# A nanobody against a bacterial response regulatory domain

The target is a bacterial protein containing a response regulatory domain. The site is a largely hydrophobic patch formed by a helix and its neighbouring strand, bordered by acidic residues on the helix and basic residues in a nearby loop.

Target sequence: MTASDTNRVRQSVVLLIAESPAASRELGEAIEALGCMCHAVHDLAQAENILTHYAPDCVVMNYATPDGHGAELIGLLRRRMMHKRTPIVLITGEITEVELERAIMHGIYAYLAKPFRVEELQRLVGAAIADYHTARLRKP

Starting nanobody (VHH): QVQLQESGGGLVQPGGSLRLSCAASGDIFSIRNMGWYRQSPGKQRELVATINPGGYPIHVYSVKGRFTISRENAKNAWYLQMNSLKPEDTGVYYCHALLEDGTRSWGQGTQVTVSS

Backbone model:
Amino acid sequence: MTASDTNRVRQSVVLLIAESPAASRELGEAIEALGCMCHAVHDLAQAENILTHYAPDCVVMNYATPDGHGAELIGLLRRRMMHKRTPIVLITGEITEVELERAIMHGIYAYLAKPFRVEELQRLVGAAIADYHTARLRKP
Amino acid sequence: QVQLQESGGGLVQPGGSLRLSCAASGDIFSIRNMGWYRQSPGKQRELVATINPGGYPIHVYSVKGRFTISRENAKNAWYLQMNSLKPEDTGVYYCHALLEDGTRSWGQGTQVTVSS
């Protein structure tokens, strides 16, 4: 009798990996304005742990590494994900073409260069989630 | 397993245009990203452009504004429109697919020559 209560669209979950608590608050608010539940962390170990136990609908990564190893960190996170298709949206400052290629090879959905408008992030995250759900309905 | 077939290369004068095409077959739903790479004489194969299944394109800085990657879902195909060609664009262009398991599939390569 209560099965009809599940007809509503479930709230999408976004994992936000940010550089700092301030970045987490700003970006998290933008993501939550989409109607998503946003879990924000600023420690890659925390993100890795979450990804091995939970399956978010999108990962937003606003994380810089001092030595340009950001692409390898994406690869490490990707290996921990429960679902290989979970989109990763990378937010970055300046990025070299080599670094961008490495990130693409580890399967990012898209990247968004700073500075950007909040609406651009929201649009990109929304598109990533929609594409992800559509792809899950298809059989490989 | 995804098979890729390229076409559209050739000889063109500086300032000219070419359109490269890539058709994919096989396990097409395993493709995470589609793209084009090029290899100039004496250099490593380098990224030119990618497009994801949702239609989000990425172009490298050296071709932005001159090259446009696009896709045609009904044909499982993607294209590289190359305008304002320069001698520096000369090379072998490879169609590329990144699969969900991280493996890469390549076309055979097509020669693009921009004569000075």

All structures and outcomes here are predictions from a structural model, plausible but not checked by experiment. Residues are numbered sequentially along each chain, not by an antibody scheme. Each variant is built on and compared with the parent sequence, the best design so far, and its mutations carry forward only if it comes out ahead.

## The CDR loops across the site

The first variant has leucine in place of Phe29, isoleucine in place of Asn33, aspartate in place of Asn52 and methionine in place of Tyr56. It is a far poorer predicted binder, with no reliable placement on the target. In the parent sequence, Phe29 rests against target Arg138, while CDR2 residues Asn52 and Tyr56 hydrogen-bond to the target backbone at Tyr109 and Tyr111. Neither aspartate nor methionine normally donates a side-chain hydrogen bond, which may matter, though no mutation can be singled out.

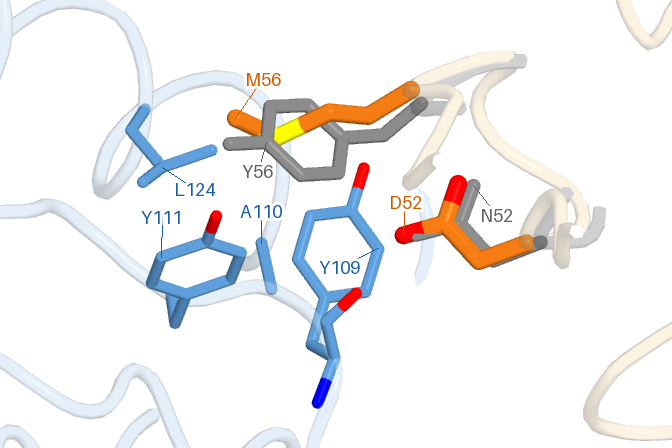
Methionine in place of Tyr56 and aspartate in place of Asn52, laid onto the parent pose, with old side chains gray, new ones orange, and target Tyr109, Ala110, Tyr111 and Leu124 blue. The close-ups each come from a single predicted structure, whose polar contacts are dashed; only those that persist from model to model count as bonds in the text.

With serine in place of both Asn52 and Gly54, valine in place of Glu100 and glutamate in place of Arg104, the nanobody comes out far behind in the prediction. The parent CDR3 forms salt bridges from Glu100 to target Arg85 and from Arg104 to target Glu101. Removing one charge and reversing the other could explain why no dependable pose emerges, but the CDR2 mutations may contribute.

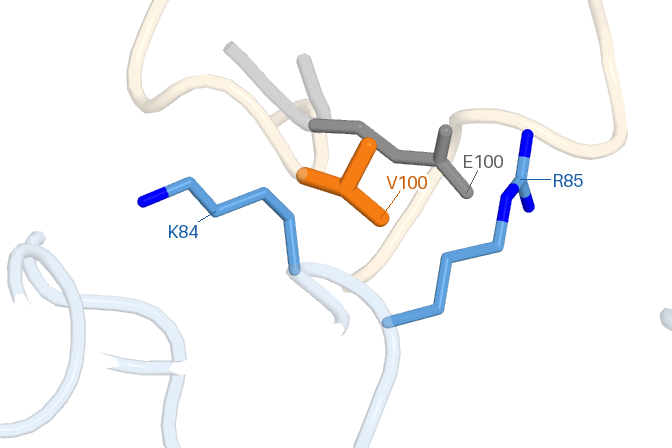
Valine in place of Glu100, with target Lys84 and Arg85.

## CDR1, CDR3 and the charged rim

Phenylalanine in place of Arg32, in CDR1, comes out about level in the prediction, and arginine stays. Arg32 hydrogen-bonds to the backbone of target Lys84 and lies against target Gly107, but sits near the like charge of target Arg78. The ring keeps the Gly107 contact and adds target Arg85. Extra packing and relief from repulsion may offset the lost hydrogen bond. Elsewhere, binder Tyr61 gains a hydrogen bond to the backbone of target Ile95.

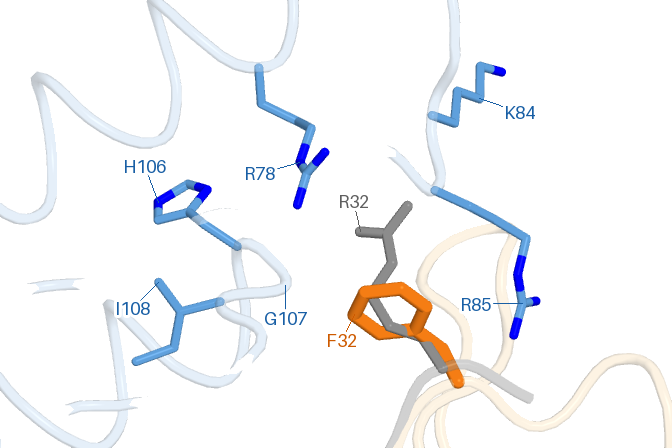
Phenylalanine in place of Arg32, among target Arg78, Lys84, Arg85 and Gly107.

Leucine in place of Asp101 underperforms heavily in silico. This CDR3 aspartate has no lasting contact with the target, yet the variant cannot be placed with confidence. The contacts do not explain this, although the aspartate might help shape its own loop.

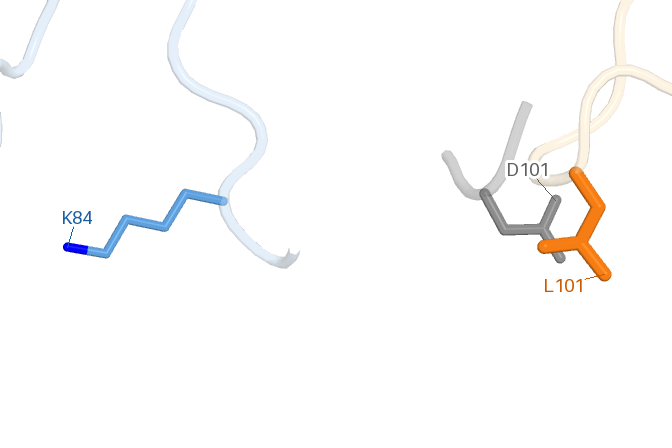
Leucine in place of Asp101, with target Lys84.

Glutamine in place of Arg32 gives a poorer predicted binder. It leans on target Arg85 and avoids the repulsion, but gives up the contacts with target Lys84 and Gly107. Binder Tyr56 gains packing against target Tyr109, while framework Tyr37 loses its packing against target Glu101. The losses seem to outweigh the gains, with no single clear cause.

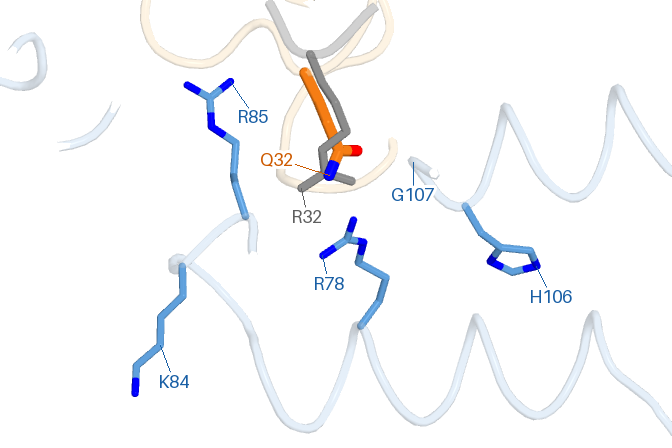
Glutamine in place of Arg32, among target Arg78, Lys84, Arg85 and Gly107.

A variant with asparagine in place of Arg104 comes out behind in the prediction. The long arginine both pairs with target Glu101 and lies along target Met105. Asparagine, short and neutral, only grazes the methionine, and binder Tyr37 also loses its hydrogen bond to Glu101. Both reach and charge probably count here.

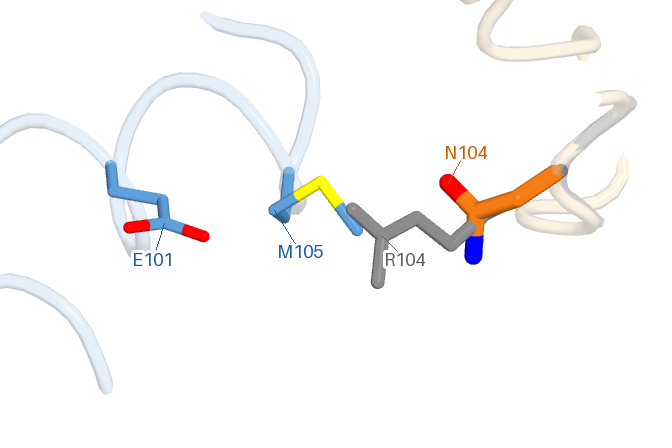
Asparagine in place of Arg104, with target Glu101 and Met105.

Combining asparagine in place of Asp27, leucine in place of Phe29, phenylalanine in place of Leu98 and serine in place of Glu100 yields a much poorer predicted binder, whose pose is unresolved. Serine cannot keep the salt bridge to target Arg85, and a rigid ring may fit badly where Leu98 meets target Met105. Asp27 has no stable contact to lose, but the Phe29 ring against target Arg138 also goes, so the causes cannot be separated.

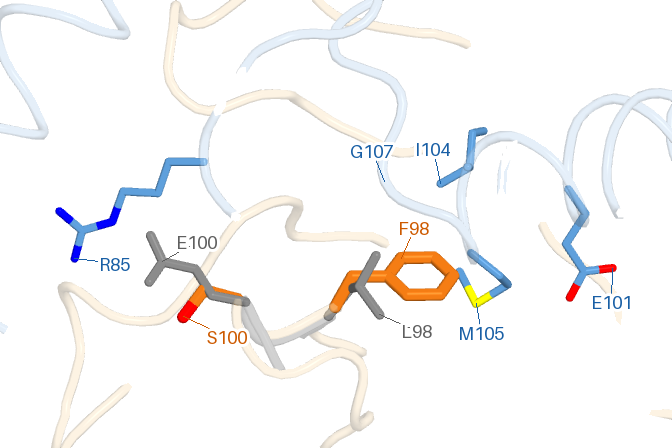
Phenylalanine in place of Leu98 and serine in place of Glu100, laid onto the parent pose near target Arg85 and Met105.

## The central helix and its neighbouring strand

Methionine in place of Asn33 underperforms in silico. Like the asparagine, it merely brushes target Ile104 and Ile108, so a longer hydrophobic side chain buys no real packing. Its CDR1 neighbour Arg32 also slips off target Gly107, suggesting a local disturbance.

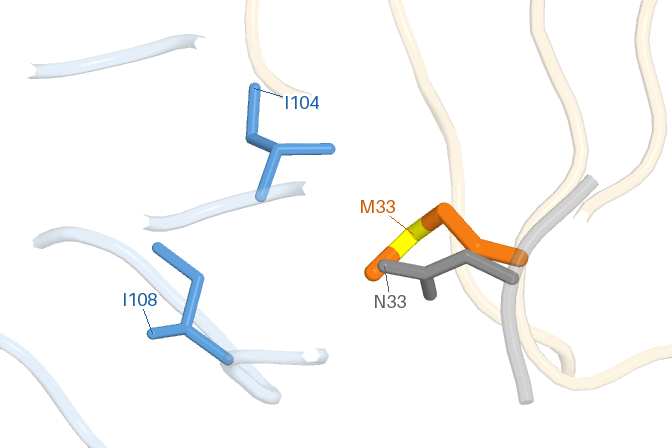
Methionine in place of Asn33, with target Ile104 and Ile108.

The next variant carries serine in place of Arg32, methionine in place of Asn33, asparagine in place of Tyr56 and leucine in place of Ile58. It falls far behind in the prediction and has no trustworthy pose. In the parent sequence, Ile58 nestles among target Leu100, Ile104 and Tyr111, while Tyr56 covers target Ala110 and Leu124. Reshaping one side chain and making the other small and polar may spoil this hydrophobic fit, and methionine at 33 is already unfavorable alone.

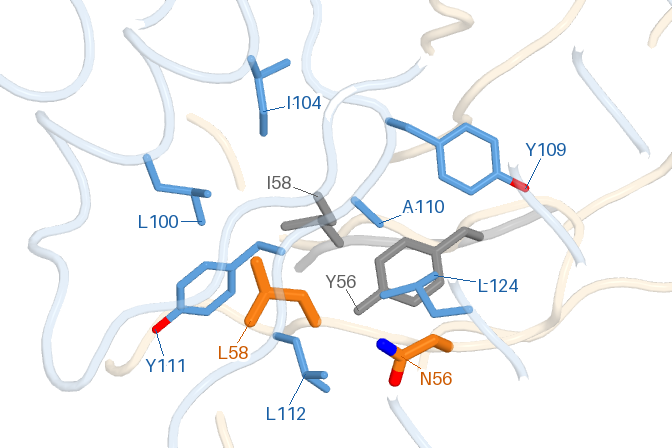
Leucine in place of Ile58 and asparagine in place of Tyr56, with target Leu100, Ile104, Tyr111 and Leu124.

Phenylalanine in place of Arg104 is a poorer predicted binder. The ring still lies against target Met105, but the salt bridge to target Glu101 is gone. New packing by binder Tyr56 on target Tyr109 and binder Tyr61 on target Glu97 does not compensate. Together with the asparagine variant, this suggests that the positive charge matters.

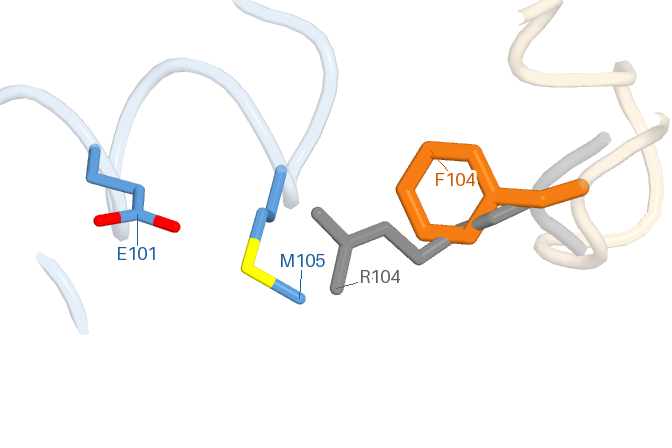
Phenylalanine in place of Arg104, with target Glu101 and Met105.

Valine in place of Tyr56 comes out ahead in the prediction, and this variant becomes the parent sequence. Tyrosine's packing on target Ala110 and Leu124 and its hydrogen bond to the Tyr111 backbone give way to a contact with target Tyr109. Binder Arg32 also loosens from target Gly107. A compact hydrophobic group may suit Tyr109, but the contacts alone do not account for the gain.

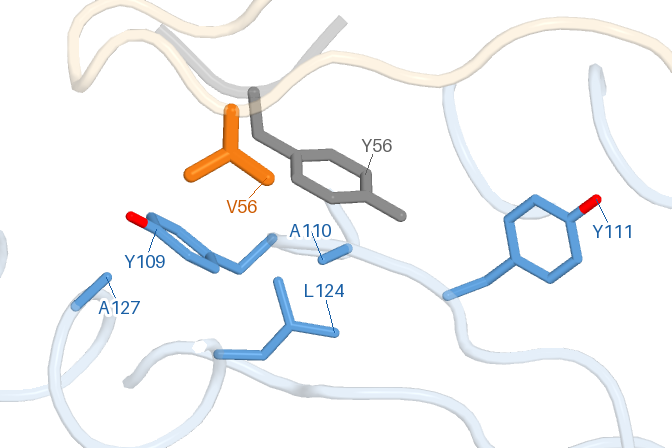
Valine in place of Tyr56, with target Tyr109, Ala110, Tyr111 and Leu124.

## The basic loop and the end of the helix

On the Val56 parent sequence, phenylalanine in place of Arg32 underperforms by a wide margin in silico. Here arginine only skims target Met105 and Gly107. Phenylalanine again meets target Arg85 and Gly107, but the whole nanobody shifts. Since the same mutation is neutral alongside Tyr56, the tyrosine may steady the pose. A mutation's effect depends on its background.

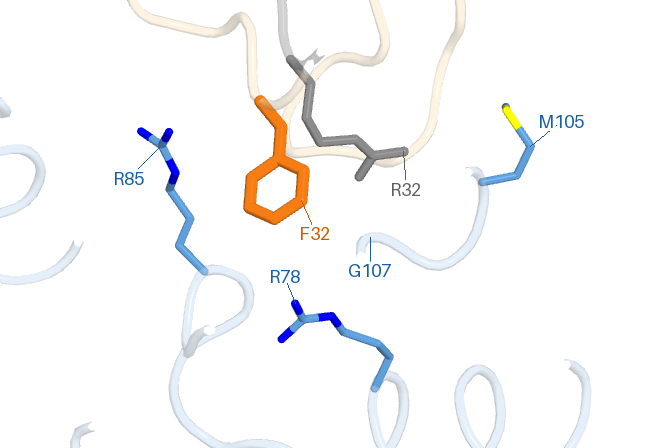
Phenylalanine in place of Arg32, with target Arg78, Arg85, Met105 and Gly107.

Lysine in place of Arg32, leucine in place of Ile58, tyrosine in place of Leu98 and alanine in place of Gly102 together make a far poorer predicted binder. No convincing complex forms. In the parent sequence, Arg32 and Gly102 have little or no target contact, whereas Ile58 and Leu98 press against the helix around target Ile104 and Met105. Altered shape there is a plausible but unproven cause.

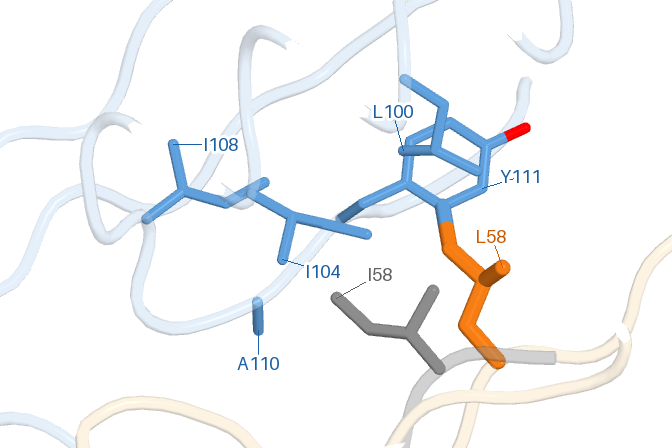
Leucine in place of Ile58, among target Leu100, Ile104 and Tyr111.

Tyrosine in place of Val56, alanine in place of Pro57, aspartate in place of Glu100 and leucine in place of Gly102 together outperform the parent sequence in silico, and all carry forward. Tyr56 recovers its contacts with target Ala110, Leu124 and the Tyr111 backbone. The shorter Asp100 keeps the salt bridge to target Arg85. Leu102 reaches target His106, adding packing where glycine offers none, while position 57 stays out of steady contact. The leucine is a tempting explanation, but no variant isolates it.

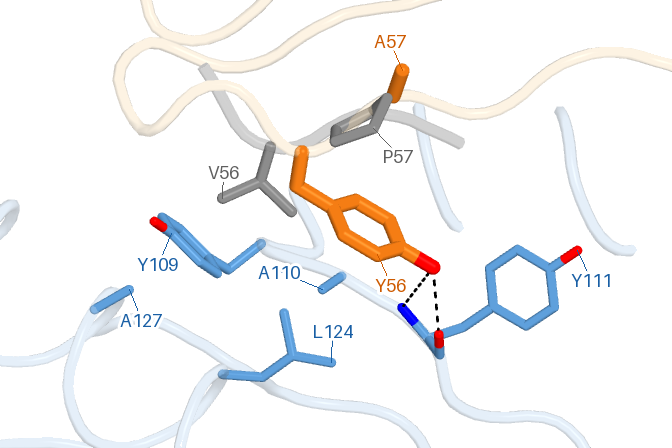
Tyrosine in place of Val56 and alanine in place of Pro57, with target Tyr109, Ala110, Tyr111 and Leu124.

With leucine in place of Ile31, glycine in place of Asn52, serine in place of Leu98 and threonine in place of Asp100, the nanobody comes out far behind in the prediction and is set aside. Its position on the target is uncertain. Ile31 hardly reaches target Arg85, but the other mutations remove side chains that hydrogen-bond to target Tyr109, cover Met105 and pair with Arg85. Their combined loss is the likely cause.

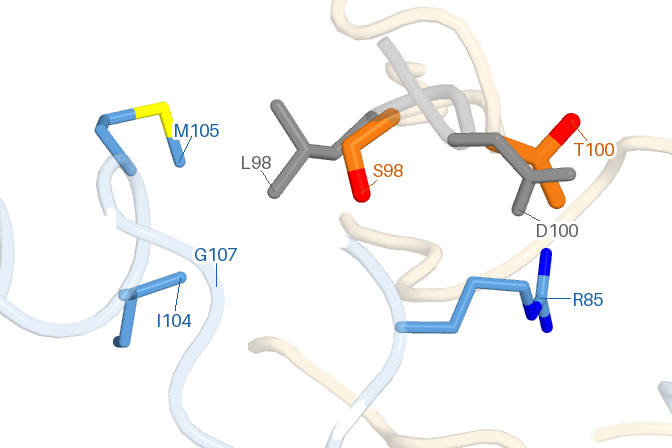
Threonine in place of Asp100 and serine in place of Leu98, laid onto the parent pose near target Arg85 and Met105.

## The whole interface

The best design overall is: QVQLQESGGGLVQPGGSLRLSCAASGDIFSIRNMGWYRQSPGKQRELVATINPGGYAIHVYSVKGRFTISRENAKNAWYLQMNSLKPEDTGVYYCHALLDDLTRSWGQGTQVTVSS

With Tyr56 restored, it differs from the start by alanine in place of Pro57, aspartate in place of Glu100 and leucine in place of Gly102. It is a far better predicted binder than the starting nanobody, though its modelled interface is only moderately confident. It also shows a backbone hydrogen bond from binder Gly54 to target Asp131, and binder His96 against target Met105.

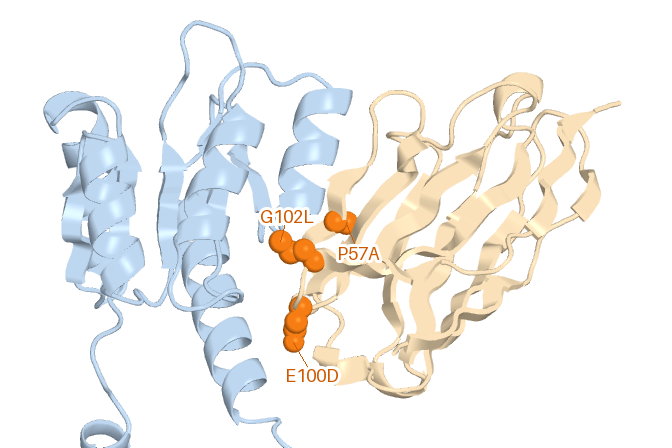
The final complex, with the target pale blue, the binder pale orange and side chains that differ from the start as orange spheres.

The predictions favor a hydrophobic centre flanked by matched charges. Binder Ile58 and Thr50 cover target Ile104, and Leu98 covers target Met105. An acid at binder position 100 meets target Arg85, while arginine at 104 meets target Glu101. Framework Tyr37, Leu47, Val60 and Tyr61 line the helix at target Glu101 and Glu97, and at the edges Phe29 meets target Arg138 and Leu102 meets target His106.

Along the target strand, the predictions favor keeping Asn52 as a backbone hydrogen-bond partner. Position 56 accepts valine or tyrosine: valine leads in the direct comparison, but tyrosine appears in the best design. No replacement tried improves on Arg32, despite the like charge nearby.

The predictions argue against neutralizing Arg104, putting methionine at 33 or replacing Asp101 with leucine. Every variant that removes Asn52, Ile58, Leu98 or the acid at 100 also falls far behind, although that evidence comes only from combined mutations.